The starting design is a 125-residue nanobody (VHH) modelled against an ADF-H domain-containing protein from Percomorphaceae. All three of its complementarity-determining loops, CDR1 to CDR3, lie against a helix of the target, and CDR3 also reaches a neighbouring strand.

Target sequence: MTSGVKVADEVKDIYNLMKVVKTDADEKERIRLVILKIDGDIQVEKLYRAKDLDGIDDFFKFVMSLLPENECRYYLYDCHFVNQESKKEELVFMTWCPDNAQIKARMTYSSSKSALSKVFVGIKHDMQLNDPAENNRECFAEKLEKGGKKVQSLEGVPLRG

Starting nanobody: EVQLVESGGGLVQAGGSLRLFCAASGFNFRYHIMAWLRQAPGKRREWVAYIRPFGSAKYADSVRDRFTISRDNAKNTVSLQMNSLKPEDTAIYFCAAIDVVYGSGRIREESFQHWGQGTQVTVSS

Folding the sequences together gives this model.
Amino acid sequence: MTSGVKVADEVKDIYNLMKVVKTDADEKERIRLVILKIDGDIQVEKLYRAKDLDGIDDFFKFVMSLLPENECRYYLYDCHFVNQESKKEELVFMTWCPDNAQIKARMTYSSSKSALSKVFVGIKHDMQLNDPAENNRECFAEKLEKGGKKVQSLEGVPLRG
Amino acid sequence: EVQLVESGGGLVQAGGSLRLFCAASGFNFRYHIMAWLRQAPGKRREWVAYIRPFGSAKYADSVRDRFTISRDNAKNTVSLQMNSLKPEDTAIYFCAAIDVVYGSGRIREESFQHWGQGTQVTVSS
Repeated sequence: MTSGVKVADEVKDIYNLMKVVKTDADEKERIRLVILKIDGDIQVEKLYRAKDLDGIDDFFKFVMSLLPENECRYYLYDCHFVNQESKKEELVFMTWCPDNAQIKARMTYSSSKSALSKVFVGIKHDMQLNDPAENNRECFAEKLEKGGKKVQSLEGVPLRG
Repeated sequence: EVQLVESGGGLVQAGGSLRLFCAASGFNFRYHIMAWLRQAPGKRREWVAYIRPFGSAKYADSVRDRFTISRDNAKNTVSLQMNSLKPEDTAIYFCAAIDVVYGSGRIREESFQHWGQGTQVTVSS
């Protein structure tokens, strides 16, 4: 059922740090995006803090640009958006397994996902992404809404009308 | 400016106890694994214990069940309670820190980003 792949301790620490954001925390050090890969264990490939994003005009587009065409990855994304109710800052677990990735990789990432789900207790959003054509603001907003309140902007950029 | 300042070292008789403290400033303490390492005369520095941001701790075999590492994220402190001290525990004890992102697998001395100046612990027989 599961692949037996383990989750590195650093992934667990990072999730808990992202989950518990204090109002007095150093905003520059806030973790905004984590890219995870399987290399033996599930481990961190790259991490972006708020301070690393200076000069990036559209953080959502930047995140989408980090989804490789022919490789699988997992992501923890501290997604900032505004819906009809209020401004939201919610963690999104994304599994990226594009059709162009090697079949072995897609199988490995699919079977290993449950190991992360057991670590990411209480995560607000769990998204399966496979199709680059859906890597846009509107499709992502629909996944955030889950049939509830409409998303009005993502990362400070309004949705098309 | 990053600082790690150790205290609590001293002379103690074998079988005794001692508690070391390390006060941290100048970096985001809660994002770091905190550790104690020690260096005995003429020996390489070796790790003693480390503690992850949410309290998970690991110990070297030589100190397991005798030493306890703890941290207080509100006060930016880490401590090492040392019980049943032996003469071979005599060393300079260093407080060290590593960003949690780099703290997977076996902890290596060269991975630590921040170091204190050390505090001497001497255990007499």

Residues are numbered sequentially along each chain, not by an antibody scheme. In CDR1, Arg30 and Tyr31 both lean on the target's Leu17. In CDR2, Arg52 forms a salt bridge with target Asp13, Pro53 rests against the same aspartate, and Phe54 covers target Asn16 and Leu17. In CDR3, Asp99 pairs with target Arg49, Val100 meets target Asp13, Val101 touches target Ile14 and Leu47, and Ser104 hydrogen-bonds to target Glu10.

All structures and binding effects described here are computed, not measured. Each variant is compared with the template, meaning the best design up to that point.

## Variant 1: R52S

The CDR2 replacement R52S is predicted to be deleterious. Arg52 lies against the target's Asp9 and Asp13 and forms a salt bridge with the latter, whereas the serine variant cannot be placed reliably on the target. A short, neutral side chain probably lacks the reach and charge that this acidic part of the helix calls for. The starting design remains the template.

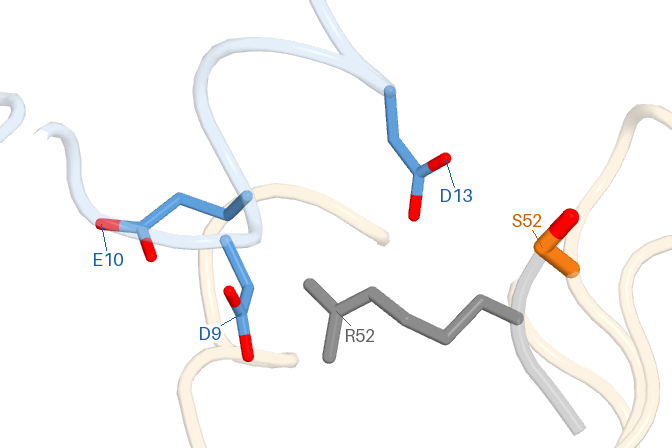
R52S near target Asp9, Glu10 and Asp13, with the old side chain in gray, the new one in orange and target residues in blue. These views use one predicted model apiece and draw its polar contacts as dashes; the discussion ignores those that don't recur across predictions.

## Variant 2: S104H

In CDR3, S104H is predicted to be beneficial. Histidine preserves the serine's hydrogen bond and contact with target Glu10 and extends to target Gln43. The larger polar ring plausibly covers enough extra surface to outweigh a loss elsewhere, the hydrogen bond from binder Arg30 to the backbone of target Val20. This variant becomes the template.

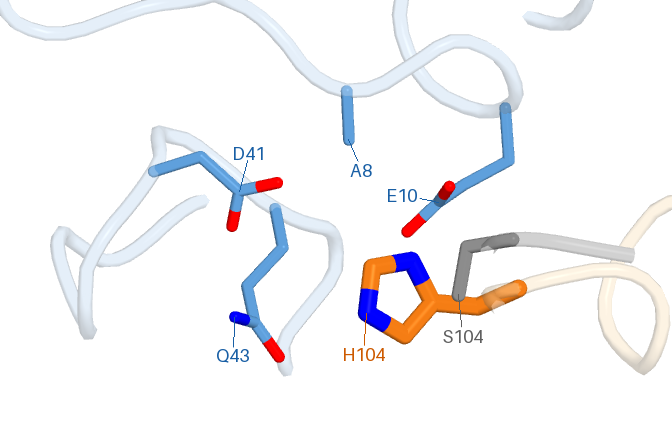
S104H beside target Ala8, Glu10, Asp41 and Gln43.

## Variant 3: F54Y

With F54Y in CDR2, the design ranks far worse. Phe54 sits on Asn16 and Leu17 of the target helix, and adding a single hydroxyl leaves no dependable model of the complex. The hydroxyl may lack room or a hydrogen-bonding partner, although no contacts are available to confirm either idea. Phenylalanine stays.

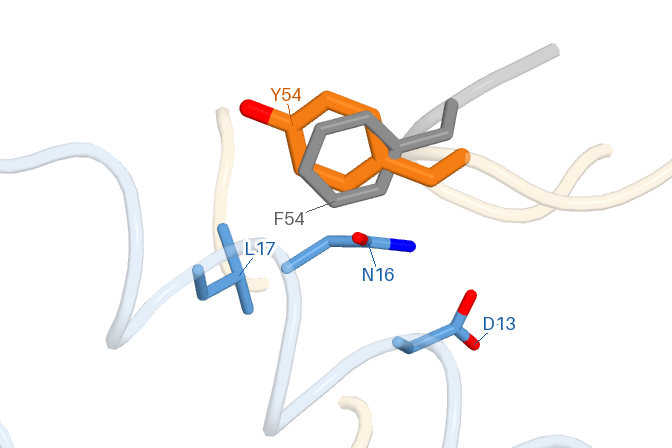
F54Y with the target's Asp13, Asn16 and Leu17.

## Variant 4: V101Y

V101Y, in CDR3, is predicted to boost binding. In the template, Val101 reaches only target Leu47, while tyrosine spreads across Val44, Lys46 and Leu47 of the target strand. Binder Val100 also gains contact with target Ile14. A broad ring seems well matched to this surface, where even a lysine offers a nonpolar stem. Tyr101 is carried forward alongside His104.

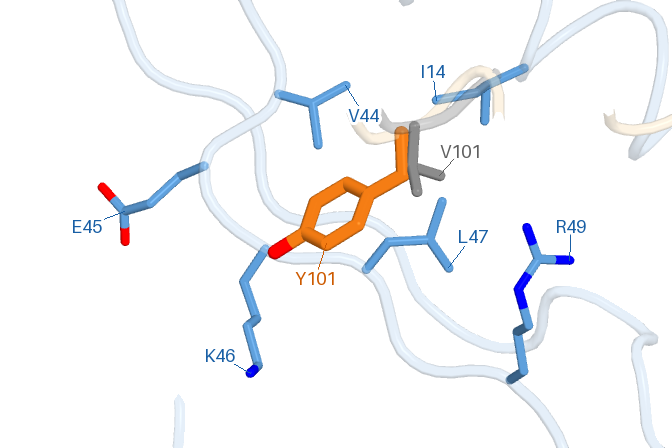
V101Y among target Ile14, Val44, Glu45, Lys46, Leu47 and Arg49.

## Variant 5: G103S

The G103S variant is expected to be a much stronger binder. The contacts do not explain why: at this CDR3 position, glycine and serine both merely graze target Glu10, and binder Val100 loses its contact with target Ile14. One possibility is that serine, which allows the backbone less freedom than glycine, steadies the loop between Tyr101 and His104. Ser103 joins them in the template.

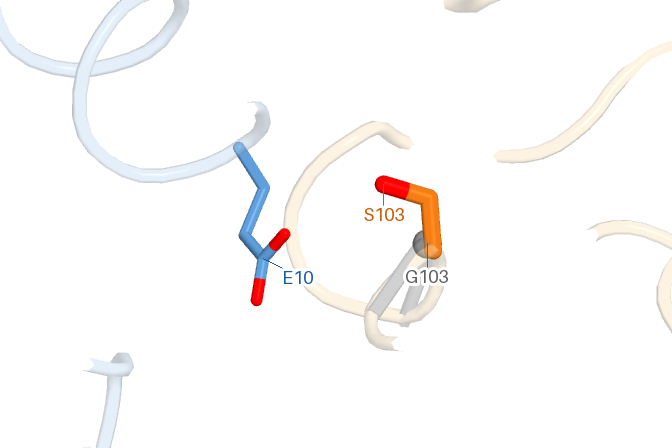
G103S next to target Glu10.

## Variant 6: R30N

The CDR1 replacement R30N is predicted to be roughly neutral. Binder Arg30 only brushes target Leu17 and Val21, and asparagine keeps a faint touch on Leu17, while binder Val100 regains target Ile14. A position so lightly engaged apparently has little need of arginine's length or charge. The template keeps Arg30.

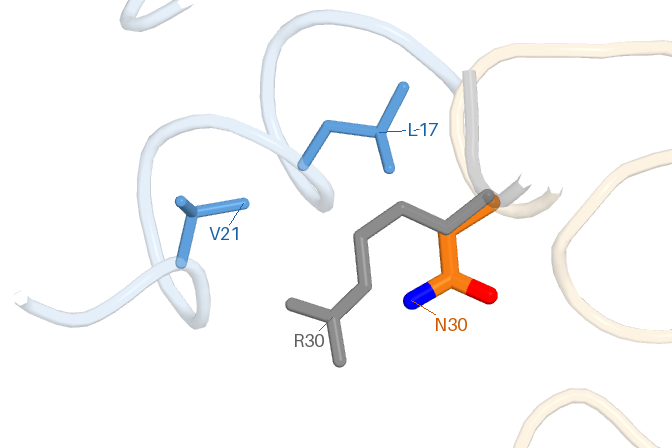
R30N in the binder, with target Leu17 and Val21.

## Variant 7: F54L

F54L is predicted to diminish binding. In the current template, this CDR2 phenylalanine spans target Asn16, Leu17 and Val20, of which leucine retains only Asn16. New contacts appear elsewhere: binder Asn28 meets target Glu29, binder Pro53 meets target Leu17, and binder Arg30 hydrogen-bonds to the target backbone at Val20. These seem insufficient to replace a flat ring lying on the helix's nonpolar side chains, and the variant is set aside.

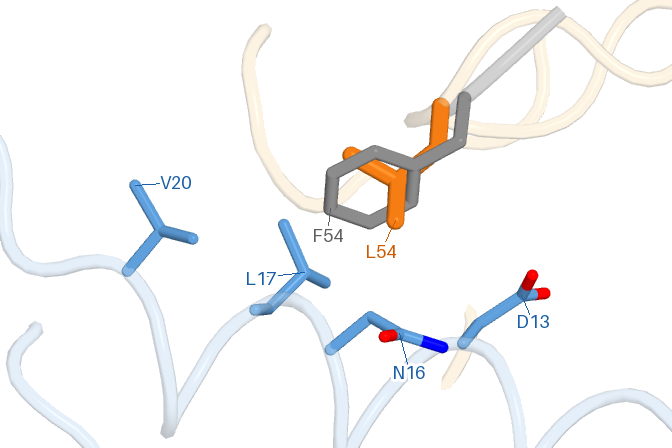
F54L against target Asp13, Asn16, Leu17 and Val20.

## Variant 8: H104R

The CDR3 variant H104R ranks worse than the template. His104 now nestles against target Glu10 and Gln43 and hydrogen-bonds to both. Arginine keeps a hydrogen bond to Gln43 and adds one to the backbone of target Val44, but gives up Glu10 and the close packing. Although its charge complements a glutamate, no salt bridge forms, which suggests that fit matters more than charge here. Histidine is retained.

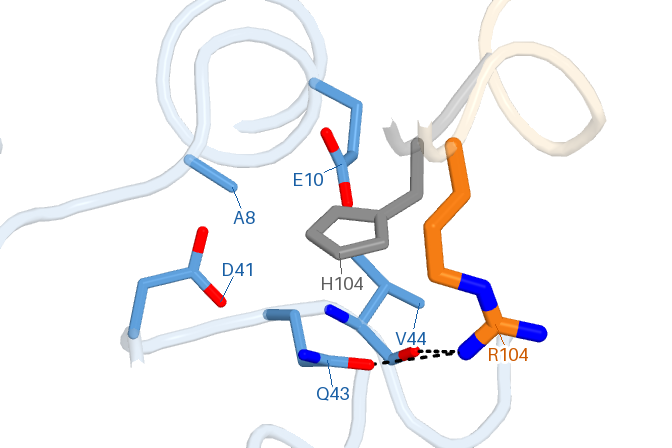
H104R with target Ala8, Glu10, Asp41, Gln43 and Val44.

## Variant 9: S103R

S103R is predicted to be severely damaging. Serine skims target Glu10, whereas arginine finds no lasting partner. The effects spread beyond this CDR3 position, as binder His104 loses both its hydrogen bond and its packing with Glu10, and binder Pro53 parts from target Asp13. The bulky side chain probably shifts how the nanobody sits on the helix. The template is unchanged.

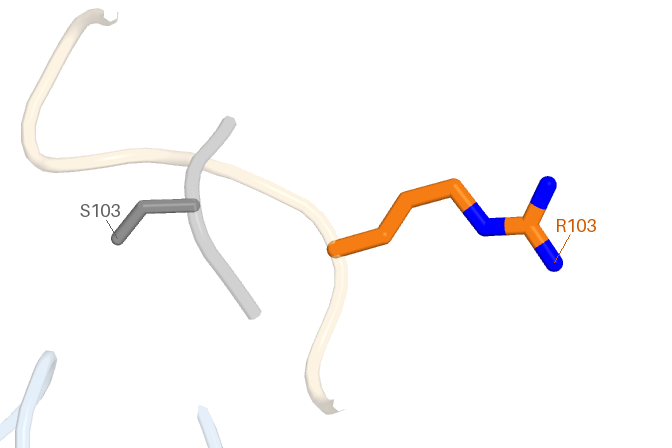
S103R, with the old binder laid onto the new pose and no target residue close enough to be drawn.

## Variant 10: Y31D

With Y31D in CDR1, the nanobody is expected to be a weaker binder. Its Tyr31 contacts the target's Leu17, Ile31 and Arg49 and hydrogen-bonds to the backbone of target Glu29. Aspartate still touches Leu17 and forms a salt bridge with Arg49, but loses Ile31 and the backbone bond. The new ion pair apparently cannot repay these losses and the cost of stripping water from a carboxylate. Tyrosine stays.

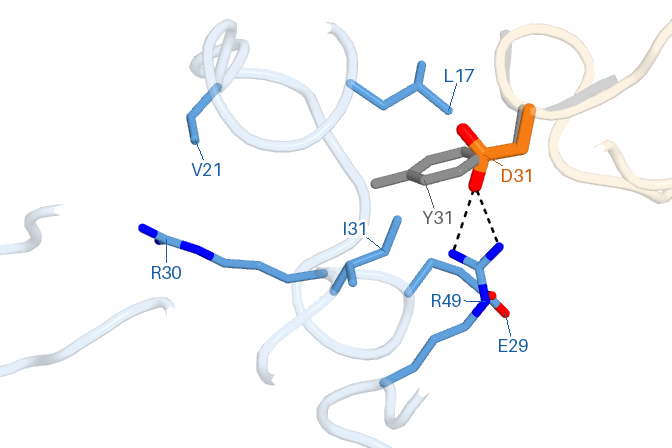
Y31D among the target's Leu17, Val21, Glu29, Arg30, Ile31 and Arg49.

## Variant 11: Y101D

The CDR3 replacement Y101D is predicted to diminish binding sharply. Tyr101 lies across target Val44, Lys46 and Leu47, and with aspartate no trustworthy binding arrangement emerges. An acid might seem a natural partner for the lysine, but the results with valine, tyrosine and aspartate together suggest that this strand rewards broad nonpolar coverage. Tyr101 remains in the template.

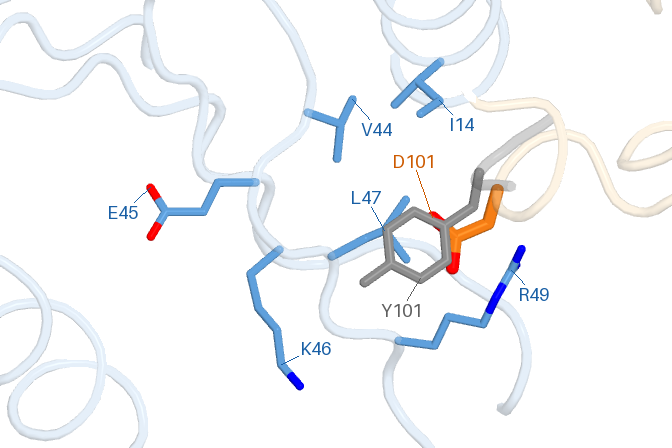
Y101D beside target Ile14, Val44, Glu45, Lys46, Leu47 and Arg49.

## Variant 12: D99G

D99G, also in CDR3, ranks far worse. The salt bridge from Asp99 to target Arg49 disappears, and glycine makes no persistent contact in its place. Further along the loop, Tyr101 loses target Val44 and Lys46, and His104 no longer fits closely against target Glu10. The aspartate may therefore act as an anchor for CDR3, though glycine's flexibility could also contribute. The replacement is not adopted.

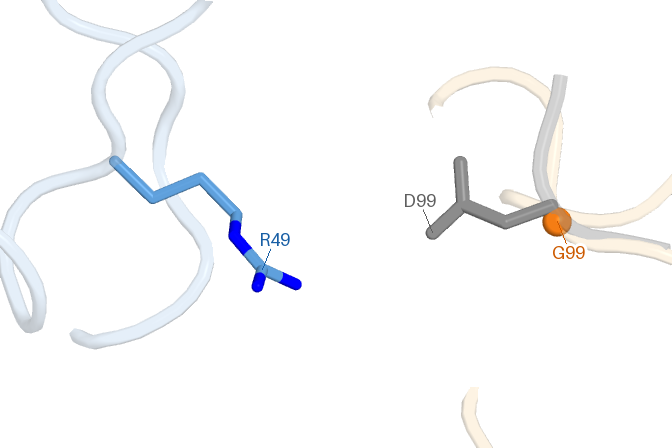
D99G opposite target Arg49.

## Variant 13: Y31W

In CDR1, Y31W is predicted to be deleterious. Tryptophan keeps the nonpolar contacts with target Leu17 and Ile31, but lacks tyrosine's contact with target Arg49 and its hydrogen bond to the target backbone at Glu29. Binder Tyr101 also slips off target Lys46. Taken with Y31D, this suggests that the site suits tyrosine's particular combination of ring and hydroxyl, which the template keeps.

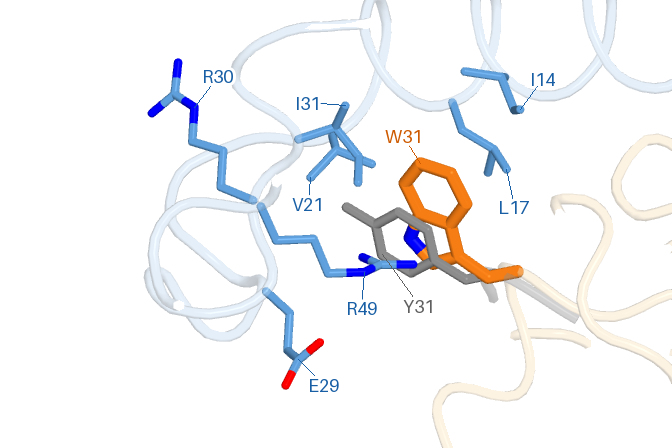
Y31W surrounded by target Ile14, Leu17, Val21, Glu29, Arg30, Ile31 and Arg49.

## Variant 14: H104T

The H104T variant is expected to be a much weaker binder. Where histidine ties CDR3 to both target Glu10 and Gln43, threonine makes only glancing contact with Glu10 and hydrogen-bonds to neither. Its short, branched side chain is probably unable to span the two. His104 stays in place.

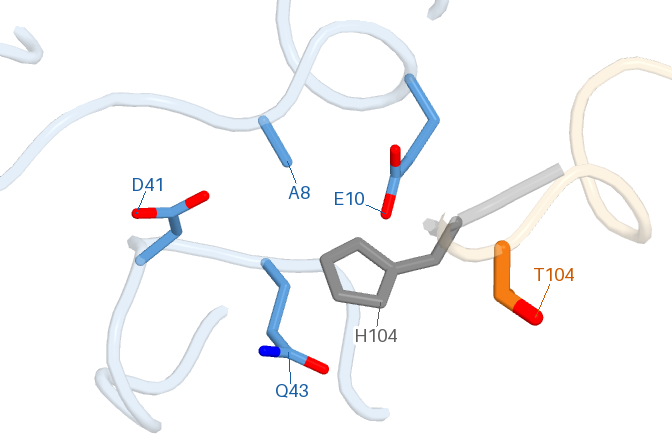
H104T near target Ala8, Glu10, Asp41 and Gln43.

## Variant 15: R52Y

R52Y, in CDR2, is predicted to be highly damaging. Arginine's contacts with target Asp9 and Asp13, including the salt bridge, give way to a complex too uncertain to interpret. Since both a small and a large neutral residue fare poorly here, the likely requirement is a positive charge on a long, flexible side chain. The template retains Arg52.

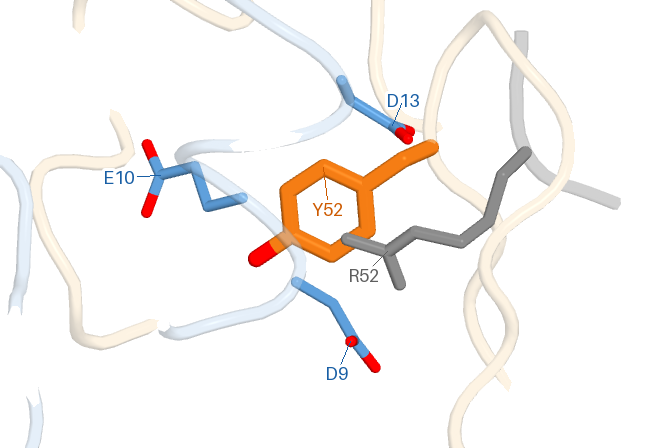
R52Y with the target's Asp9, Glu10 and Asp13.

## Variant 16: H104S

H104S, which restores the starting residue at this CDR3 position, ranks far worse. Serine still rests against target Glu10, but makes neither of histidine's hydrogen bonds and does not reach target Gln43. In the starting design the same serine did hydrogen-bond to Glu10, so its contribution seems to depend on the surrounding loop, which now carries Tyr101 and Ser103. Histidine is kept.

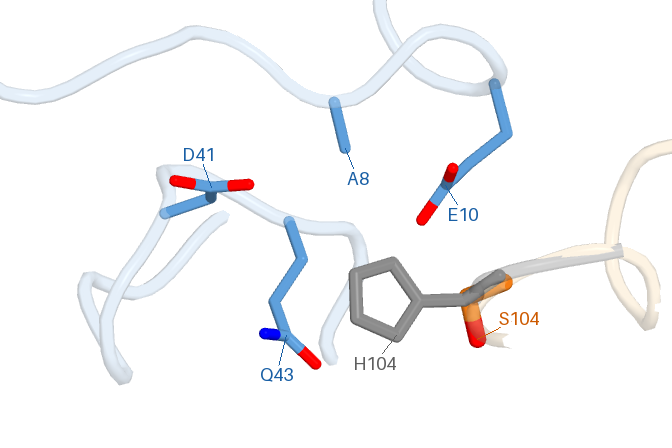
H104S alongside target Ala8, Glu10, Asp41 and Gln43.

## Variant 17: S103D

The CDR3 replacement S103D is predicted to be strongly deleterious. In place of serine's light touch, aspartate brings a negative charge close to that of target Glu10. Binder His104 loses its packing against Glu10, and binder Tyr101 loses target Lys46. Repulsion plausibly displaces the loop, and since arginine also fares badly, a small, uncharged side chain appears to fit best. Ser103 remains.

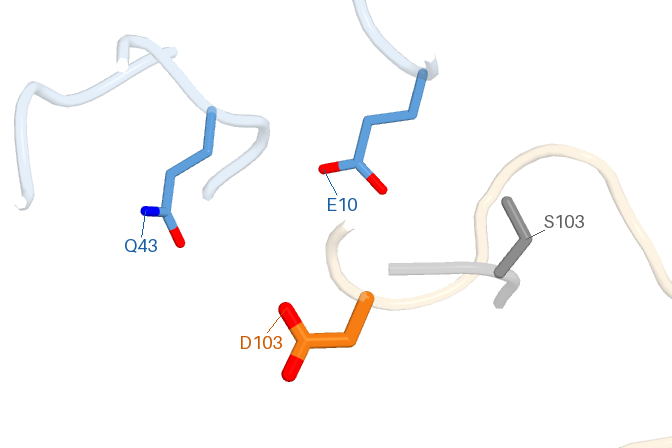
S103D near target Glu10 and Gln43, with the old binder laid onto the new pose.

## The final design and what the target favors

The best design overall is variant 5, which carries V101Y/G103S/S104H. It ranks far better than the starting nanobody, and its interface is predicted with confidence.

Final sequence: EVQLVESGGGLVQAGGSLRLFCAASGFNFRYHIMAWLRQAPGKRREWVAYIRPFGSAKYADSVRDRFTISRDNAKNTVSLQMNSLKPEDTAIYFCAAIDVYYSHGRIREESFQHWGQGTQVTVSS

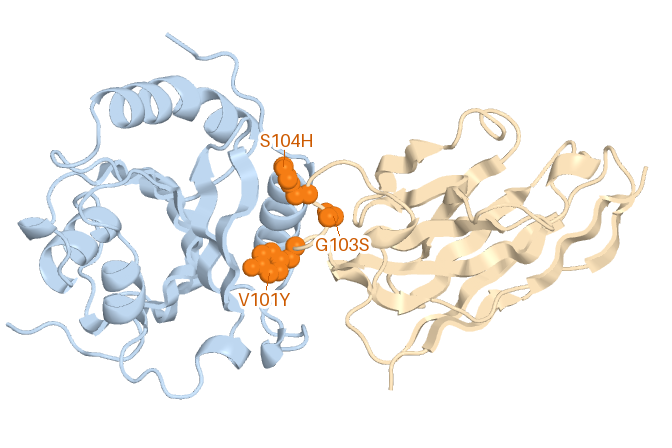
The whole final complex, with the target in pale blue, the binder in pale orange and the side chains that differ from the start as orange spheres.

The predictions favor a binder that holds the target's helix and strand together through two salt bridges, from binder Arg52 to target Asp13 and from binder Asp99 to target Arg49. The binder's Pro53 and Val100 also lie against Asp13, though neither is varied here.

Around these charges, the models prefer a particular ring at each of four binder positions. Tyrosine at 31 combines contact with target Leu17, Ile31 and Arg49 with a backbone hydrogen bond. Phenylalanine at 54 covers target Asn16, Leu17 and Val20, and tyrosine at 101 covers target Val44, Lys46 and Leu47. Histidine at 104 bridges target Glu10 and Gln43. Binder position 103 favors serine over glycine despite hardly meeting the target, while position 30 accepts arginine or asparagine.

The predictions argue against removing either salt bridge, placing a charged residue at binder position 103, or trading the rings for smaller side chains. They also disfavor enlargements that look conservative, such as F54Y and Y31W, and charges introduced at the expense of close packing, even where the target offers an opposite charge nearby.